Our target is a putative gamma-glutamylcyclotransferase from Deinococcus, and the binder is an antibody Fv.

Target: MTPQPTHVFVYGTLMPGERNAHLTAAGVPQAQPATLRGFTLYHLHPEAYPALRPGPAEAQVRGVLLTYGPEAWAAALPQLDELEGVDEQPPLYTREVATLQLDSGEEVAAWVYIYARPDRLAQPGAVPVAGGDWRAAPHRERPAAGER

Starting Fv: VH: DVQLQESGPSLVKPSQTLSLTCSVTGDSVEDDGWSWIRKFPGNRLEYMGYVFKQDKANYNPSLKSRISITRDTSKNQYYLDLNSVTTEDTATYYCANDYNEYWGQGTLVTVSA VL: DIVLTQSPATLSVTPGNSVSLSCRASQSGRSELHWYQQKSHESPRLLIKYQDEKASGIPSRFRGRGRGTRFRLSINSVETEDFGMYFCQQISRNHFTFGGGTKLEIK

Structure prediction before any mutation:
Amino acid sequence: MTPQPTHVFVYGTLMPGERNAHLTAAGVPQAQPATLRGFTLYHLHPEAYPALRPGPAEAQVRGVLLTYGPEAWAAALPQLDELEGVDEQPPLYTREVATLQLDSGEEVAAWVYIYARPDRLAQPGAVPVAGGDWRAAPHRERPAAGER
Amino acid sequence: DVQLQESGPSLVKPSQTLSLTCSVTGDSVEDDGWSWIRKFPGNRLEYMGYVFKQDKANYNPSLKSRISITRDTSKNQYYLDLNSVTTEDTATYYCANDYNEYWGQGTLVTVSA
Amino acid sequence: DIVLTQSPATLSVTPGNSVSLSCRASQSGRSELHWYQQKSHESPRLLIKYQDEKASGIPSRFRGRGRGTRFRLSINSVETEDFGMYFCQQISRNHFTFGGGTKLEIK
Repeated sequence: MTPQPTHVFVYGTLMPGERNAHLTAAGVPQAQPATLRGFTLYHLHPEAYPALRPGPAEAQVRGVLLTYGPEAWAAALPQLDELEGVDEQPPLYTREVATLQLDSGEEVAAWVYIYARPDRLAQPGAVPVAGGDWRAAPHRERPAAGER
Repeated sequence: DVQLQESGPSLVKPSQTLSLTCSVTGDSVEDDGWSWIRKFPGNRLEYMGYVFKQDKANYNPSLKSRISITRDTSKNQYYLDLNSVTTEDTATYYCANDYNEYWGQGTLVTVSA
Repeated sequence: DIVLTQSPATLSVTPGNSVSLSCRASQSGRSELHWYQQKSHESPRLLIKYQDEKASGIPSRFRGRGRGTRFRLSINSVETEDFGMYFCQQISRNHFTFGGGTKLEIK
């Protein structure tokens, strides 16, 4: 029996410095840069949050691996699932395990939130994020430093 | 500074097409989304729709059969066409940029015989 | 479809006092709720983005909060320039719905 990870890959508004970072920061996780391969990242306009979907094998998404202790993970998980609408009918995102690559070359299994409404991606305003890095996407919503 | 300005007729007869122009300065309509919103008598707002990159548009379902939002990047303008209007389409029409941070001043359009 | 219910419909206040305006969503989801101000003879003005982020140039007396289905806009020490209409808007899951508005008027 393999224990489920207490690691989550974040690639959008949950990343450090992004508008929902308070949900991931509370358990004081270790944060490491990571890459997820085989997925395409979209910016959803005007929702101003990303959608992650399976894509070509060479596609990649740049983000952050957050590593929690078990108690901190147990406290964080329900809040993340609520934000990501995991229990909605139909779900907004599903939470699945995927393999990430750290900058060291090490591979790590982690939870990933995958967008579960492909019909939305057929509508206007779903724009692929060039380079797969939300932080470099033009026109995403971000408060200016010092305005909070 | 980004500025938006609506222009077009203030009076339209029932069954005609309402056509409005939004002229934009200080930003390009080529990128991002560009919206139309209206305010009815009695202070109710309705989001009508937007046009986005590559001239793709998303419309309020209540208007979907009657509405068209388009743009002309060479003139830095975008447009509203609302077909088959009735007196219930009397409202102040606003254009607004992506995320509705900048709004035009609004133009009152009355639909009356 | 998501329905936004704002209350009260009209709120009378003496300048210098504080107020809180309510916006309730009929369904829970991602909390992408914005607040707008519209003064007489003016266009709407974005006040608050994403529940609690002030838009550029918005005074500190305006504060937003809430999540799920219940959201509030607070105005501490109301000034005479604050009177007008206030609207909430939710854009969660591609729903572009406005509330019916709250009129803030001088008592």

The site is mostly loops. A stretch from His45 to Tyr49 lies at its centre, with Pro124 nearby and charged residues such as Arg19, Glu84, Glu88 and Glu141 around it. Antibody residues carry a VH or VL label and are numbered sequentially along each chain; unlabelled residues are the target's. Every structure and binding effect here is computed, not measured. We compare each variant with the incumbent, the best design so far.

## VL position 28

We begin with VL Ser28 to Glu in CDR-L1, and predicted affinity is lower. The serine only grazes Glu88. The variant cannot be placed reliably on the target, so we can only infer that an added negative charge is unwelcome near Glu88 and Glu82.

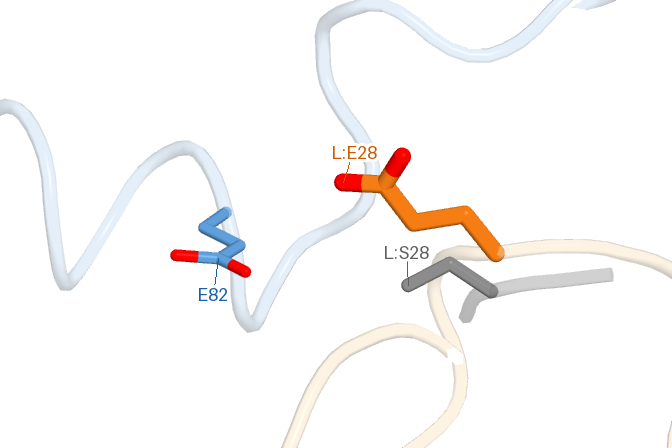
VL Ser28 to Glu near Glu82, with the old side chain gray, the new one orange and target residues blue. The close-ups each come from a single predicted structure, whose polar contacts are dashed; the discussion ignores those that don't recur across predictions.

## VL position 50

VL Tyr50 to Ser, in CDR-L2, is predicted to destabilize the complex. The tyrosine rests against Arg19, Ala48 and Glu141. Serine is probably too small to cover that surface, though the variant's binding mode is uncertain.

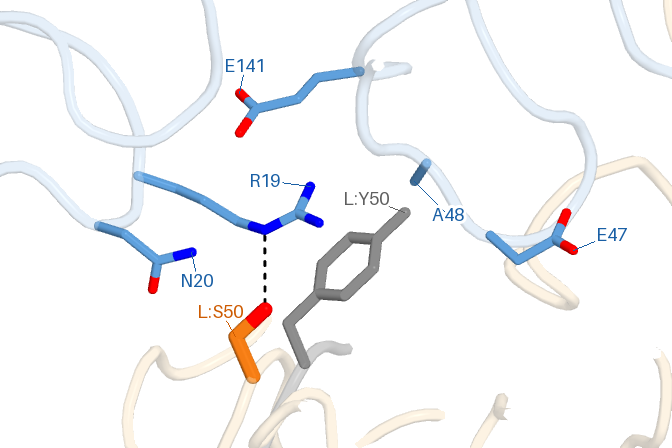
VL Tyr50 to Ser, with Arg19, Ala48 and Glu141.

## VH position 57

With VH Ala57 to Phe in CDR-H2, computed binding is about the same. Both side chains just brush Pro124, so the ring finds no new surface, and VH Asn58 loses its contact with that proline. We keep the alanine.

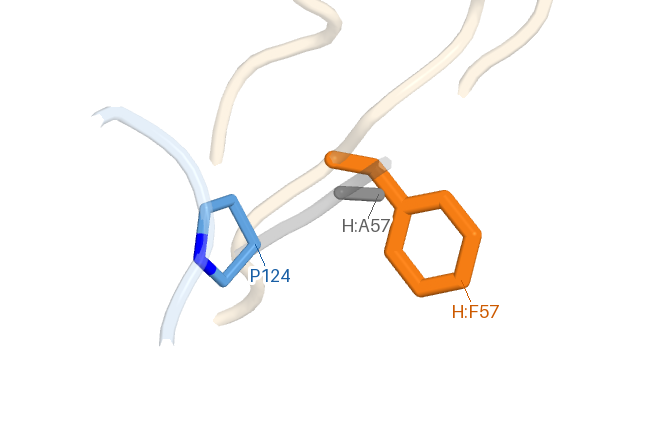
VH Ala57 to Phe beside Pro124.

## VH position 56

Next door, VH Lys56 to Asp is computed to be favorable. Either residue lies against Pro124. Elsewhere, VL Arg93 gains a hydrogen bond to the Pro124 backbone, while VH Tyr50 loses its bonds to the backbones of His45 and Pro124. This exchange does not clearly explain the gain, but the variant becomes the incumbent.

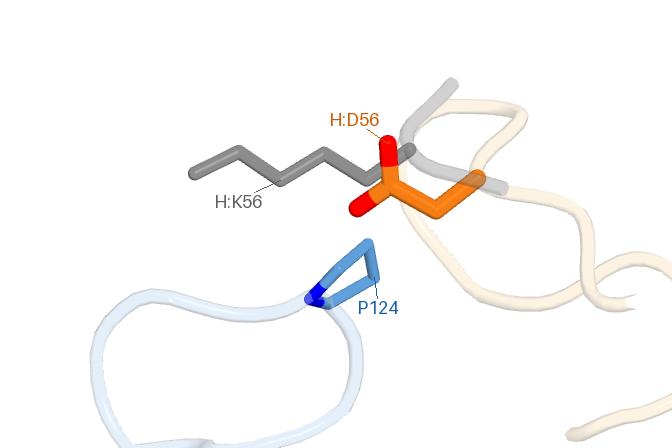
VH Lys56 to Asp beside Pro124.

## VH position 50, VL positions 29 and 49

Combining VH Tyr50 to Lys, VL Gly29 to Asn and VL Lys49 to Glu gives a much lower predicted affinity. The Fv sits differently. VH Tyr50 had covered His45 and Pro46, and VL Gly29 had grazed Glu88; neither replacement holds a lasting contact. In the framework, VL Lys49 has no stable partner in the incumbent, and the glutamate only skims Ala145. Losing the ring plausibly hurts, but we cannot apportion the blame.

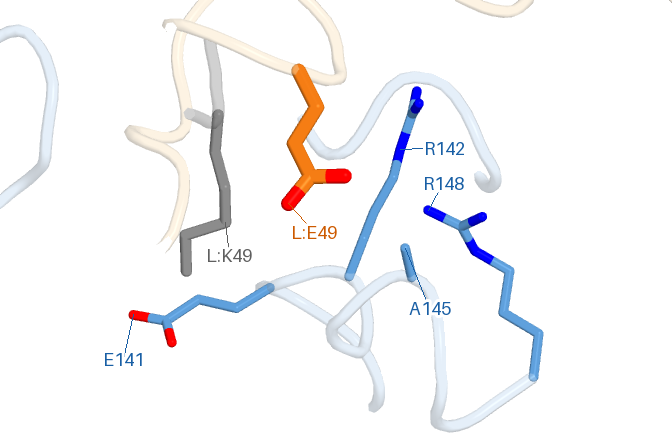
VL Lys49 to Glu, with Glu141, Arg142, Ala145 and Arg148.

## VL position 32

VL Glu32 to Lys, in CDR-L1, sends computed binding sharply down. The glutamate forms a salt bridge with Arg19. No dependable structure emerges for the variant, but the likely reading is that we have traded attraction for repulsion.

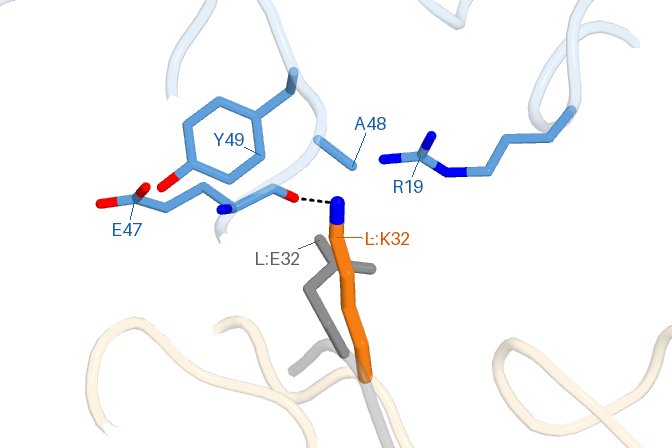
VL Glu32 to Lys, with Arg19, Glu47, Ala48 and Tyr49.

## VL position 91

VL Ile91 to Arg, in CDR-L3, is predicted to stabilize the complex greatly. Isoleucine touches Pro46; arginine keeps that contact and reaches Glu141 to form a salt bridge. Its long aliphatic stem and charged tip seem to suit this mixed surface.

The Fv also shifts. VH Tyr50 and VH Tyr99 gain hydrogen bonds to His45, and VL Arg93 leaves Pro124 and the like-charged Arg120, so the benefit may extend beyond the new bridge. This is our new incumbent.

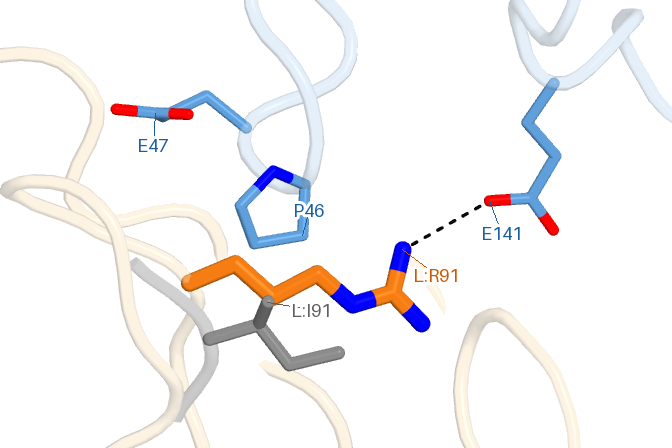
VL Ile91 to Arg, with Pro46, Glu47 and Glu141.

## VL position 30

The variant with VL Arg30 to Tyr is expected to be a far weaker binder. This CDR-L1 arginine, although close to Arg19, forms a salt bridge with Glu84 and hydrogen bonds with Thr13 and, backbone to backbone, Leu83. It also nestles against Tyr49, Leu83 and Leu92. The variant's placement is unresolved, but a rigid, neutral ring presumably cannot reproduce that network.

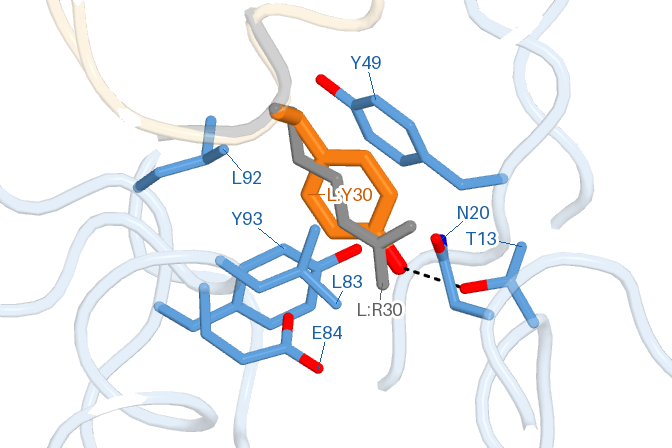
VL Arg30 to Tyr, with Thr13, Tyr49, Leu83, Glu84 and Leu92.

## VH position 98, VL positions 54 and 94

Now we take VH Asp98 to Glu, VL Lys54 to Arg and VL Asn94 to Gln together, and predicted affinity is higher. In CDR-H3, the longer VH Glu98 keeps the hydrogen bond to His45 and adds packing against His45 and Pro46. VL Gln94 gives up hydrogen bonds to Glu47 and Arg120 but lies along Arg120 and Gln123. VL Lys54 had brushed Glu147 and Arg148, whereas the arginine has no regular partner.

Elsewhere, VH Asn58 gains a hydrogen bond to Gln123, and VH Tyr99 lets go of His45. Extra reach may help, but no substitution can be credited alone. All three enter the incumbent.

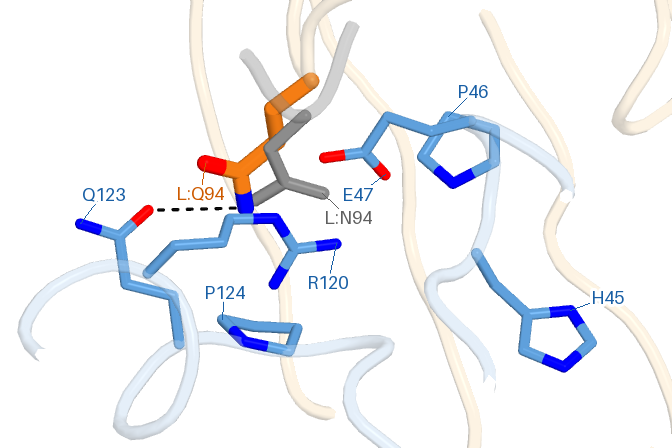
VL Asn94 to Gln, with Glu47, Arg120 and Gln123.

## VL position 29

VL Gly29 to Gln is computed to be strongly unfavorable. By now the glycine backbone hydrogen-bonds to Glu88. Glutamine loses that bond and merely grazes Glu82, while VL Gln27 loses Glu88 and VL Arg30 loses Thr13. The loop may need glycine's small size or backbone freedom, which would also fit the earlier variant containing asparagine here.

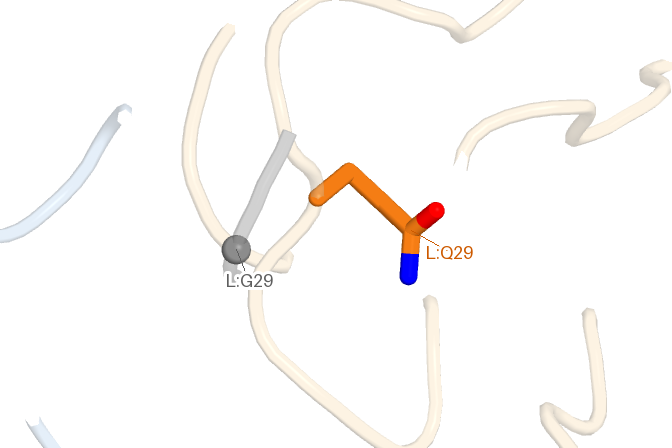
VL Gly29 to Gln, with the old binder laid onto the new pose and no target residue close enough to draw.

## VL position 53

For VL Glu53 to Gln, in CDR-L2, predicted affinity is essentially unchanged. Glutamate skims Ala144, Glu147 and Arg148, and glutamine settles against Arg148. Charge seems to matter little at this edge, and the incumbent stays.

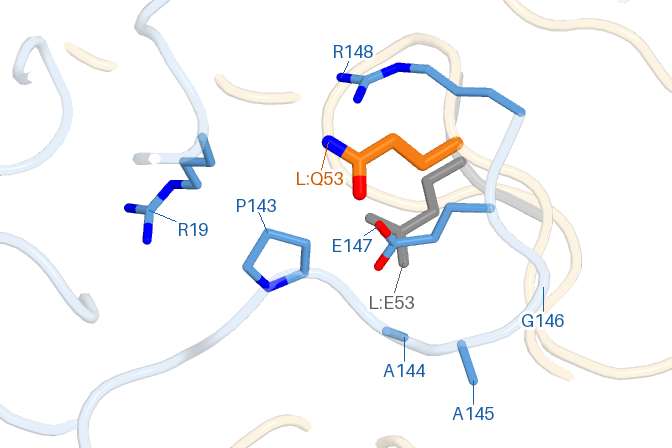
VL Glu53 to Gln, with Arg19 and the stretch from Pro143 to Arg148.

## VL position 96

VL Phe96 to Leu, in CDR-L3, is computed to be roughly neutral. Both residues contact Pro46, and the VL Gln94 backbone picks up a hydrogen bond to Glu47. The proline apparently accepts an aliphatic partner as readily as an aromatic one. We retain phenylalanine.

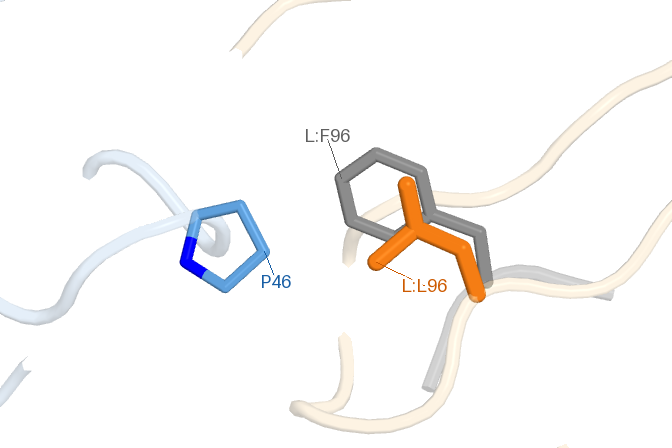
VL Phe96 to Leu beside Pro46.

## VH position 50, VL positions 30 and 92

With VH Tyr50 to Phe, VL Arg30 to Glu and VL Ser92 to Gln, computed binding goes down. VH Phe50 lies against His45 and Pro46 but lacks the hydroxyl for bonding to the His45 and Pro124 backbones. VL Glu30 preserves the bonds to Thr13 and Leu83, yet faces Glu84 with a like charge. VL Gln92 keeps serine's backbone bond to Tyr49.

The lost salt bridge and hydroxyl are plausible causes, though we cannot separate them, and other hydrogen bonds come and go around the interface.

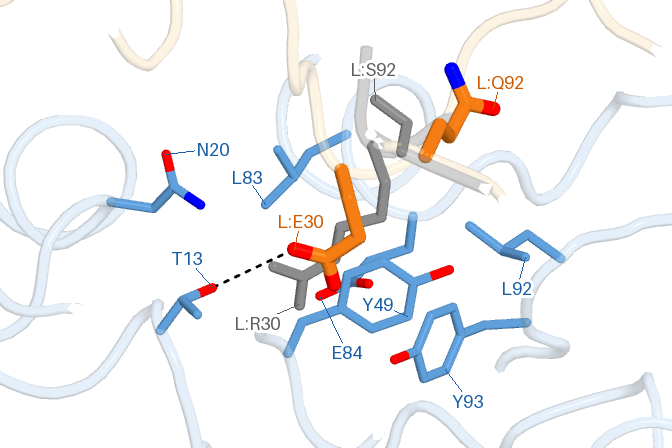
VL Arg30 to Glu and VL Ser92 to Gln, with Thr13, Tyr49, Leu83, Glu84 and Leu92.

## VL position 92

VL Ser92 to His, in CDR-L3, is predicted to destabilize the complex severely. The backbone bond to Tyr49 disappears, and histidine only brushes Glu88. VH Asn58 also loses Gln123 and Pro124, although VL Arg91 regains a bridge to Glu141 that the incumbent now lacks. Since glutamine preserved the backbone bond, the difficulty may be the ring's shape more than size alone.

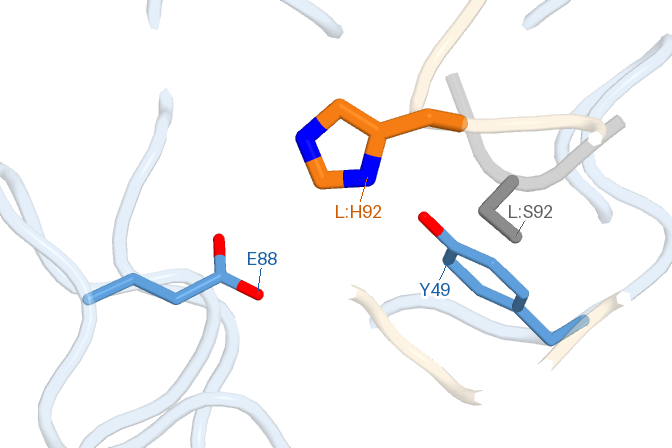
VL Ser92 to His, with Tyr49 and Glu88.

## VL positions 32, 91 and 93

VL Glu32 to Val, VL Arg91 to Lys and VL Arg93 to Gly together are expected to make a much weaker binder. VL Val32 touches Tyr49 but gives up the Arg19 salt bridge and a hydrogen bond to Asn20. VL Lys91 contacts Pro46, where the incumbent's arginine only grazes Glu47. VL Gly93 forms a backbone bond to Glu47 but forfeits a salt bridge to Glu88 and contact with Leu92.

The Fv shifts, and CDR-H2 loosens its hold on Gln123 and Pro124. The lost charge pairs probably contribute, though no substitution is isolated.

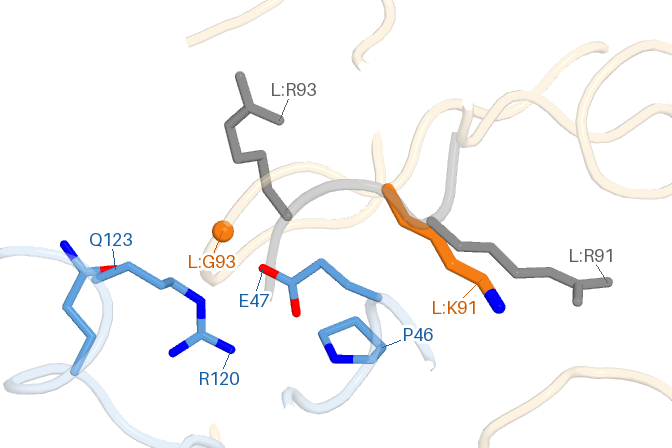
VL Arg93 to Gly and VL Arg91 to Lys, with the old binder laid onto the new pose, near Pro46, Glu47, Arg120 and Gln123.

## The design and its target

The best design overall carries VH Asp56, VH Glu98, VL Arg54, VL Arg91 and VL Gln94. Its predicted affinity is far higher than the starting Fv's, and its interface is modelled with confidence.

Final Fv: VH: DVQLQESGPSLVKPSQTLSLTCSVTGDSVEDDGWSWIRKFPGNRLEYMGYVFKQDDANYNPSLKSRISITRDTSKNQYYLDLNSVTTEDTATYYCANEYNEYWGQGTLVTVSA VL: DIVLTQSPATLSVTPGNSVSLSCRASQSGRSELHWYQQKSHESPRLLIKYQDERASGIPSRFRGRGRGTRFRLSINSVETEDFGMYFCQQRSRQHFTFGGGTKLEIK

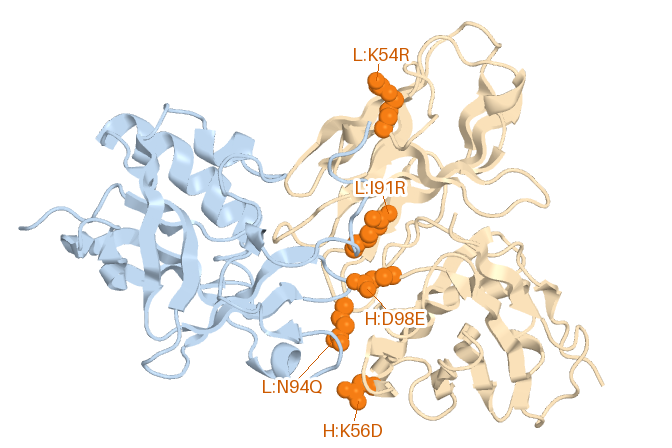
The final complex, with the target pale blue, the binder pale orange and side chains that differ from the start as orange spheres.

So what does this target want? The predictions favor matched charges on the light chain: VL Arg30 for Glu84, VL Glu32 for Arg19, and probably VL Arg93 for Glu88. They strongly favor arginine over isoleucine at VL 91, although its bridge to Glu141 does not persist in the final model.

Around His45 and Pro46, the modelled interface rests on the rings of VH Tyr50, VH Phe52 and VH Tyr99, together with VH Glu98 and either phenylalanine or leucine at VL 96. The predictions also favor tyrosine at VL 50 against Arg19, aspartate over lysine at VH 56, and glycine at VL 29 and serine at VL 92, whose backbones bond to Glu88 and Tyr49.

They argue against placing like charges opposite Arg19 or Glu84, adding an acid at VL 28, shrinking VL Tyr50, or crowding VL 29 and VL 92. The substitutions tried at the margins, VH 57 and VL 53, make little computed difference.